The target is a bacterial mannose-6-phosphate isomerase-like protein of the cupin superfamily. The site combines several loops with parts of nearby strands, and the binder was a 120-residue nanobody.

Target sequence: MHHTSRLAAEFEAIDKYWSPRVIAAANGQYVKIAKVMGDFVWHSHAGEDEFFLVHRGTFVLRYRDGSRTVLKAGDFHVVPRGVEHFPSAPEETWILFVEPAQTKHAGDTETERTRSIEEQTAHLRRETSGIEG

Starting nanobody: QLQLVESGGGLVQAGGSMRLSCAASGTERTIVMGWHRQAPGKQRELVARIFGEWTKYDDSVKGRFTISRDNTKNTVYLQMNSLKVEDTAVYYCAAVPFGASIIGGGFNYWGQGTQVTVSS

Backbone model:
Amino acid sequence: MHHTSRLAAEFEAIDKYWSPRVIAAANGQYVKIAKVMGDFVWHSHAGEDEFFLVHRGTFVLRYRDGSRTVLKAGDFHVVPRGVEHFPSAPEETWILFVEPAQTKHAGDTETERTRSIEEQTAHLRRETSGIEG
Amino acid sequence: QLQLVESGGGLVQAGGSMRLSCAASGTERTIVMGWHRQAPGKQRELVARIFGEWTKYDDSVKGRFTISRDNTKNTVYLQMNSLKVEDTAVYYCAAVPFGASIIGGGFNYWGQGTQVTVSS
């Protein structure tokens, strides 16, 4: 009836850096995970705050004012809507993050790196069937 | 497509210095860039890698080699100081771009290599 999963198992299914996987939904928010390493891109989300929690590793968020936040396992941080930020990781890092379901991966501008909501949730359809085509 | 072009190799006396460059062509961003080397009869080994603001080095080169990058030129450098005869090898630039599978755990793109020869 109610879905239960293990965070470690959900992370083990990730096969690409910077490729979010939706693992739950609540109150119009998606709970997402990703494996990350190295640099992403400068971006912002005009309408969405982002909550980040580090499960494993080190996650660095740089801001345009020259400040930055370094998060280690167990640390959390909120990037407010409209605030441009640059995510990076000095090692393979496993993050959990929460944002509204409409939030685009690389911000409001389409890029070659943008993942659709359909792509981020595709595994949920395969796992519920137990049969993959 | 990501292409890696190395330059800067050659002959140098022990105790000397040399700087290798690796230019990445195209607009694709990389997650990790690094240098590997292969001496005759040996396996290819990691020398240094750079990802974000972070670097990691093989113990044999710590304090002597420095990896750096120039984001405006999409170029990674390896500054090699206090060179030893044991540093003689073909040096390869390597990269992991966005979208590459991480299941294999290795670098996906390699340059052609540049010879570094350290004479005594």
């Amino acid at each position: 009836m109610h879905h239960t999963s293990r965070l470690a198992a959900e992370f083990e299914a990730i096969d690409k850096y910077w490729s979010p996987r939706v693992i739950a939904a609540a109150n119009g928010q998606y709970v997402k995970i990703a494996k990350v390493m190295g640099d992403f891109v400068w971006h912002s989300h005009a309408g969405e705050d982002e909550f980040f929690l580090v499960h494993r590793g080190t996650f660095v968020l740089r801001y345009r004012d020259g400040s930055r936040t370094v998060l280690k396992a167990g640390d959390f941080h909120v990037v407010p809507r409209g605030v441009e930020h640059f995510p990076s990781a000095p090692e393979e890092t496993w993050i959990l993050f929460v944002e509204p379901a409409q939030t685009k991966h690389a911000g409001d501008t389409e890029t070659e790196r943008t993942r659709s909501i359909e792509e981020q949730t595709a595994h949920l359809r395969r796992e519920t069937s137990g049969i993959e085509g | 497509q990501l292409q890696l072009v190395e330059s800067g190799g050659g002959l140098v006396q022990a105790g000397g210095s040399m700087r290798l460059s690796c230019a990445a062509s195209g607009t694709e961003r990389t997650i990790v860039m690094g240098w590997h080397r292969q001496a005759p009869g040996k396996q290819r080994e990691l020398v240094a890698r750079i990802f974000g603001e972070w670097t990691k080095y093989d113990d044999s080169v710590k304090g002597r080699f420095t990896i750096s990058r120039d984001n405006t030129k999409n170029t990674v450098y390896l500054q090699m100081n206090s060179l030893k005869v044991e540093d003689t090898a073909v040096y390869y630039c390597a990269a992991v771009p966005f979208g590459a599978s991480i299941i294999g755990g290795g670098f996906n793109y390699w340059g052609q290599g540049t010879q570094v020869t350290v004479s005594s």

All structures and binding effects here were computed rather than measured. Numbering is sequential along each chain, with no antibody scheme. Each variant was made from the best design so far, the incumbent, and compared with it.

## Variant 1: F51L and I102F

In CDR2, F51 rested against target M37 and P90. In CDR3, I102 lay along target D15, K16 and Y17, with a backbone-to-backbone hydrogen bond to D15. In the predictions, the pair seemed unfavorable to binding. No reliable pose emerged, and neither mutation could be blamed individually.

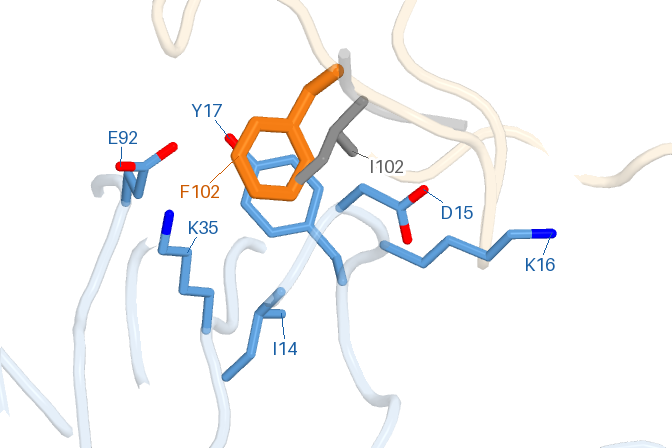
I102F, with the old side chain gray, the new one orange and target residues, including D15, K16 and Y17, blue. Each close-up shows one of several predicted models, with close polar atoms joined by dashes; the discussion ignores those that don't recur across predictions.

## Variant 2: R29D

R29 in CDR1 hydrogen-bonded to the backbone of target F40, while sitting near the similarly charged target R113. Reversing its charge amounted to a predicted setback. The variant could not be placed with confidence, but losing the hydrogen bond may have outweighed any relief from repulsion.

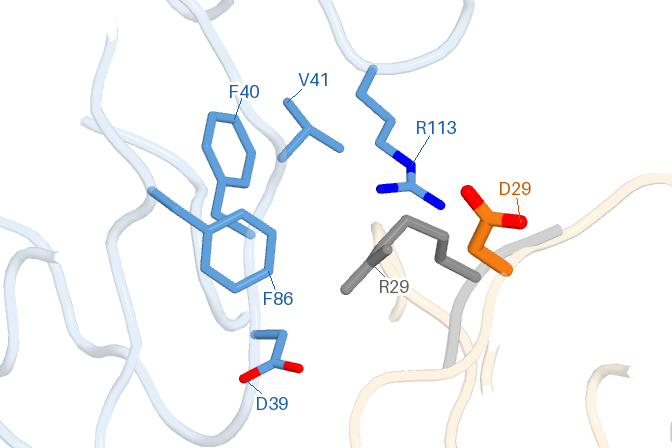
R29D, overlaid on the earlier pose, near target D39, F40 and R113.

## Variant 3: F51V

The aromatic ring against target M37 and P90 was replaced with a small, branched side chain. The predicted outcome was a large gain of affinity, and this became the incumbent. V51 kept both partners, suggesting that phenylalanine had been bulkier than the space comfortably allowed.

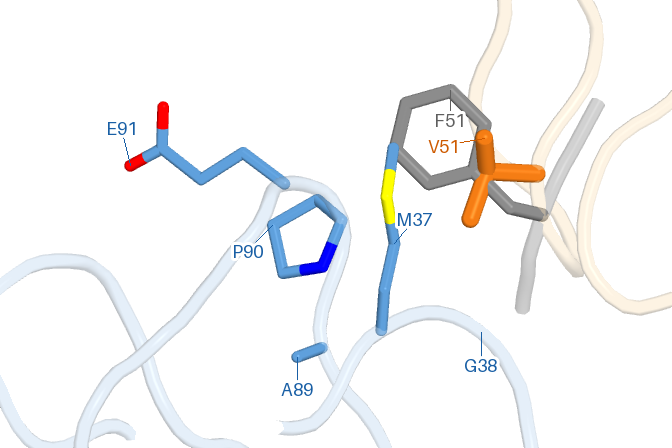
F51V beside target M37 and P90.

## Variant 4: V51W

Here the valine touching target M37 and P90 became tryptophan. Computationally, this binder compared very unfavorably with the incumbent. W51 retained both contacts, reached target G38 and hydrogen-bonded to the P90 backbone. Accommodating so large a ring probably cost more than those additions returned.

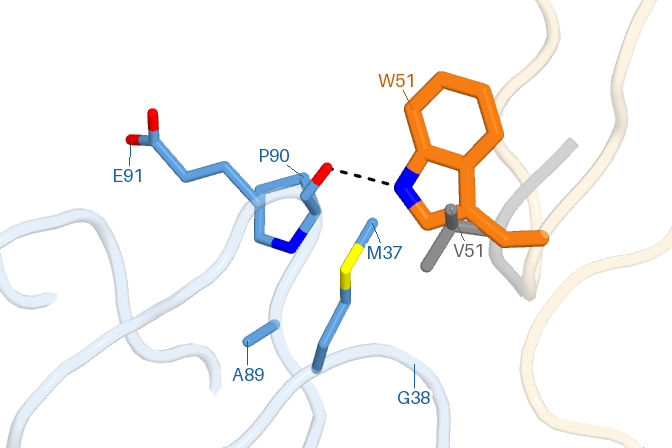
V51W beside target M37, G38 and P90.

## Variant 5: A100Y

A100 in CDR3 only grazed target D15 and K16. With tyrosine there, the nanobody was predicted to bind more loosely. Y100 made the same marginal contacts, so they did not explain the loss.

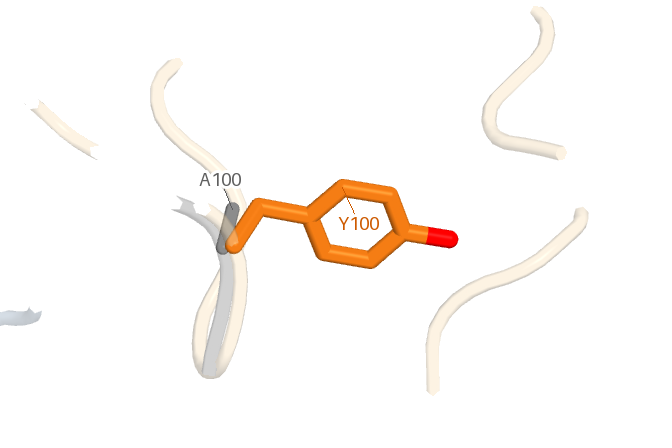
A100Y, with no target residue near enough to draw.

## Variant 6: F98S

F98 in CDR3 nestled against target W18, F40 and R113. Substituting serine appeared to harm modelled binding. S98 merely brushed target Y17, and although binder G99 gained a backbone hydrogen bond to target K16, binder R29 lost its bond to the target D39 backbone and its packing against R113. The ring likely both covered an aromatic patch and steadied neighboring contacts.

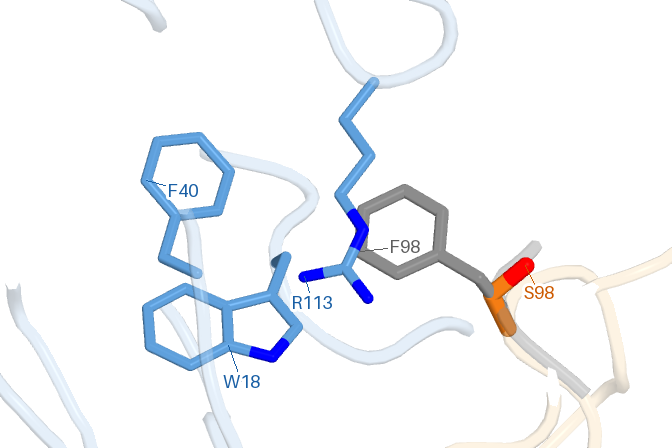
F98S with target W18, F40 and R113.

## Variant 7: E53D and S101T

E53 in CDR2 formed salt bridges with target R62 and R68, while S101 in CDR3 lightly touched target D15 and K16. Together the mutations were a predicted improvement, and both were carried forward.

D53 had no stable target contact, but T101 hydrogen-bonded to K16. Binder A100 also gained a backbone-to-backbone bond with target Y17, while binder I103 lost its packing against D15. Threonine's branching may have settled CDR3, though this variant alone could not separate the two mutations.

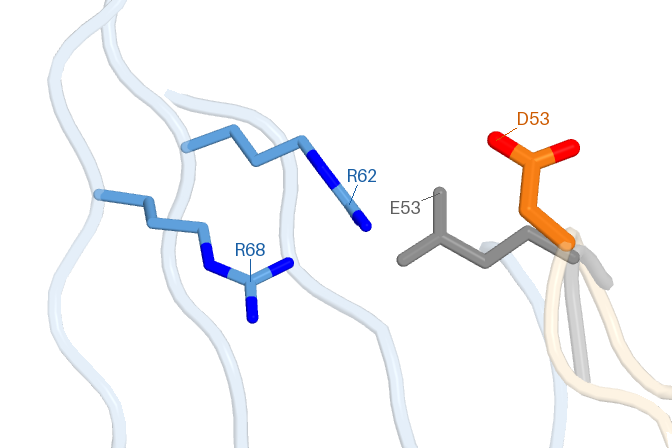
E53D with target R62 and R68.

## Variant 8: R49S

R49 in CDR2 made only glancing contact with target M37 and P90. The prediction for serine was a large loss of affinity. With no trustworthy pose, the cause remained unclear. The arginine may have supported the shape of the nanobody's own binding surface.

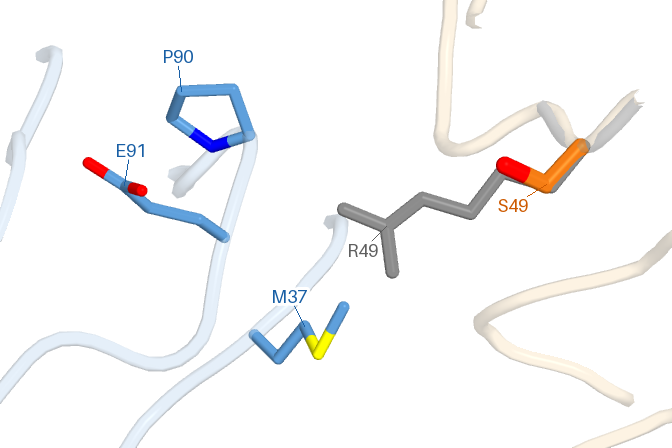
R49S, overlaid on the earlier pose, near target M37, P90 and E91.

## Variant 9: V51I and I102M

V51 sat against target M37 and P90, and I102 against target D15, K16, Y17 and K35. The double mutant's computed binding fell short of the incumbent's. Those contacts and the backbone bond to D15 all survived, and M102 also reached target E92. Extra bulk at 51 or extra flexibility at 102 could have been responsible.

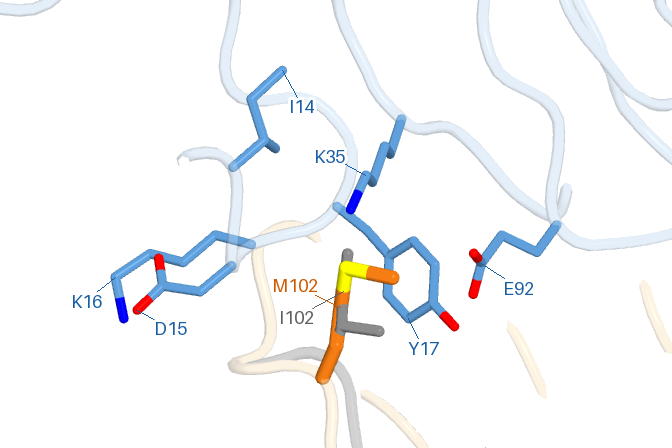
I102M among target D15, K16, Y17, K35 and E92.

## Variant 10: D53E

D53, which lacked a steady partner, was returned to glutamate. This binder was predicted to hold the target more tightly and became the incumbent. The salt bridges to target R62 and R68 reappeared, presumably because the additional methylene let the carboxylate reach them. This also pointed to S101T as the useful half of variant 7.

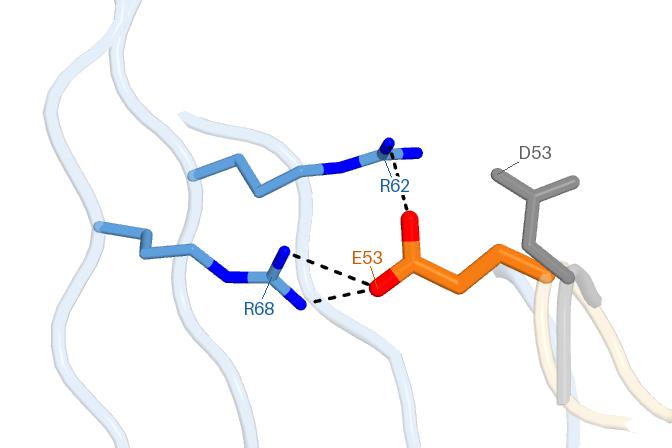
D53E with target R62 and R68.

## Variant 11: E53Y

The glutamate bridging target R62 and R68 was exchanged for tyrosine. In the modelled complex, that seemed to work against binding. Y53 scarcely touched R62, and both salt bridges were gone. Taken with the aspartate result, this suggested that the position needed both negative charge and reach.

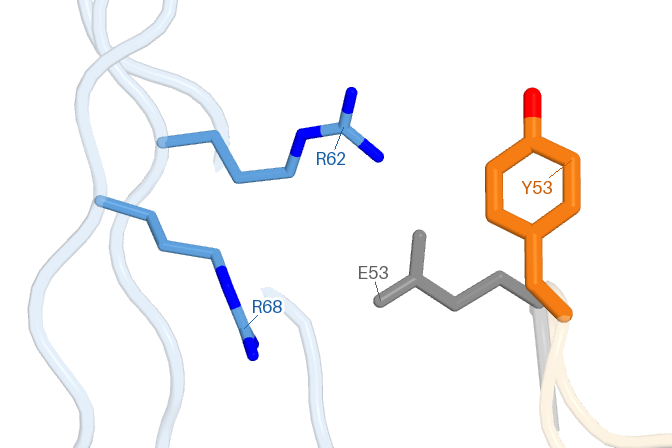
E53Y with target R62 and R68.

## Variant 12: W54M

W54 in CDR2 covered target V60, S88, A89 and P90. Computationally, the methionine variant bound far less well than the incumbent. M54 retained only P90, probably because a narrow, flexible chain could not span the surface covered by a broad indole ring.

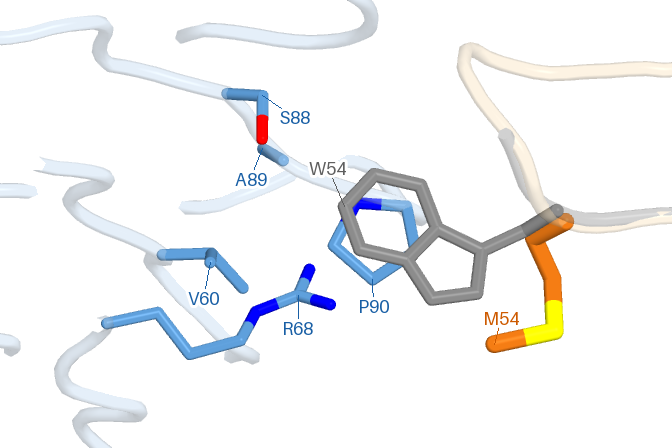
W54M near target V60, S88, A89 and P90.

## Variant 13: T27H

T27 in CDR1 just skimmed target E112. With histidine, the nanobody was expected to bind about as well as before, and the mutation was not kept. H27 found no lasting partner, consistent with a position at the edge of the interface.

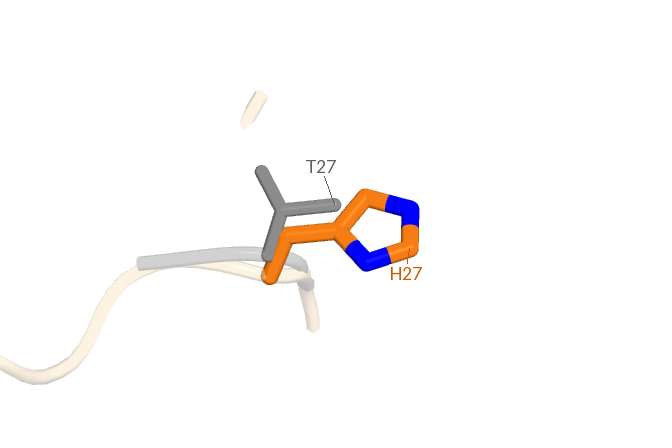
T27H, with no target residue within drawing distance.

## Variant 14: G52R

G52 in CDR2 had faint contact with target G38 and D39. Placing arginine there appeared strongly unfavorable to predicted binding. R52 formed a salt bridge with D39 but also pressed against the positively charged target R62. Binder V51 lost target M37, and binder I31 traded target W18 for G38. Repulsion and crowding likely outweighed the new bridge, and the loop may also have needed glycine's backbone freedom.

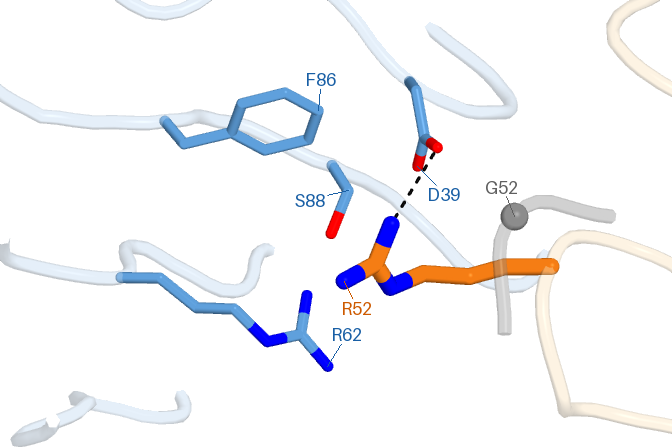
G52R near target D39 and R62.

## Variant 15: I102L

I102, lying along target D15, K16, Y17 and K35, was replaced with its isomer. The result was a predicted setback. L102 kept the same partners and the backbone bond to D15, while binder I31 lost contact with target W18. Moving the branch point may have subtly shifted the fit, though the local contacts offered no explanation.

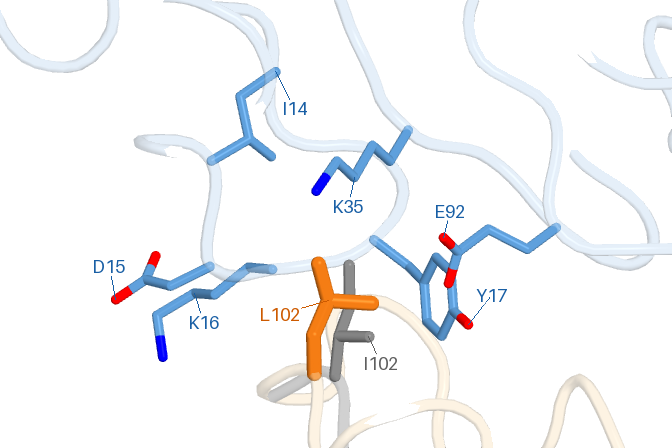
I102L among target D15, K16, Y17 and K35.

## The resulting design

The best design was variant 10, predicted to bind far better than the start and modelled with a confident interface. It carried F51V and S101T, with position 53 back at its original glutamate.

Final sequence: QLQLVESGGGLVQAGGSMRLSCAASGTERTIVMGWHRQAPGKQRELVARIVGEWTKYDDSVKGRFTISRDNTKNTVYLQMNSLKVEDTAVYYCAAVPFGATIIGGGFNYWGQGTQVTVSS

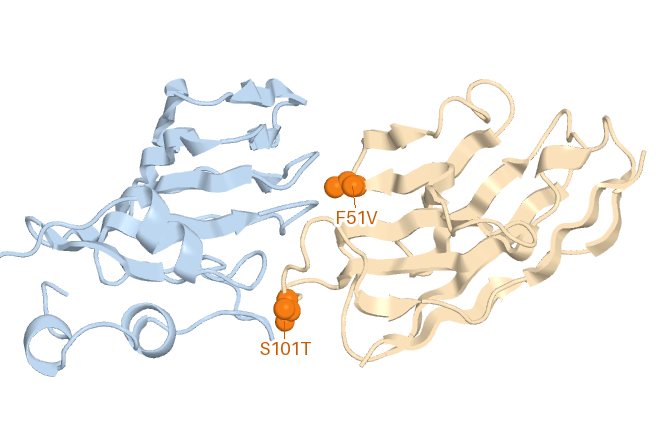
The whole final complex, with the target pale blue, the binder pale orange and side chains that differ from the start as orange spheres.

In CDR2, the predictions favored a compact valine at 51 against target M37 and P90, glycine at 52, a glutamate at 53 long enough to reach target R62 and R68, and a broad aromatic at 54 over target V60 and S88 to P90.

In CDR3, they favored an aromatic at 98 against target W18, F40 and R113, threonine at 101 bonding to target K16, and isoleucine at 102. Backbone hydrogen bonds from binder 100 and 102 tied this loop to target Y17 and D15. In CDR1, arginine was preferred to aspartate at 29, where it bonded to the target backbone at D39 and F40. Binder I31, V32 and V96 added hydrophobic contacts but were never varied.

The predictions argued against large rings at 51, arginine at 52, tyrosine at 53 or 100, and trimming R49, W54 or F98. At this site, side chains of suitable size, shape and charge appeared to matter more than additional contacts.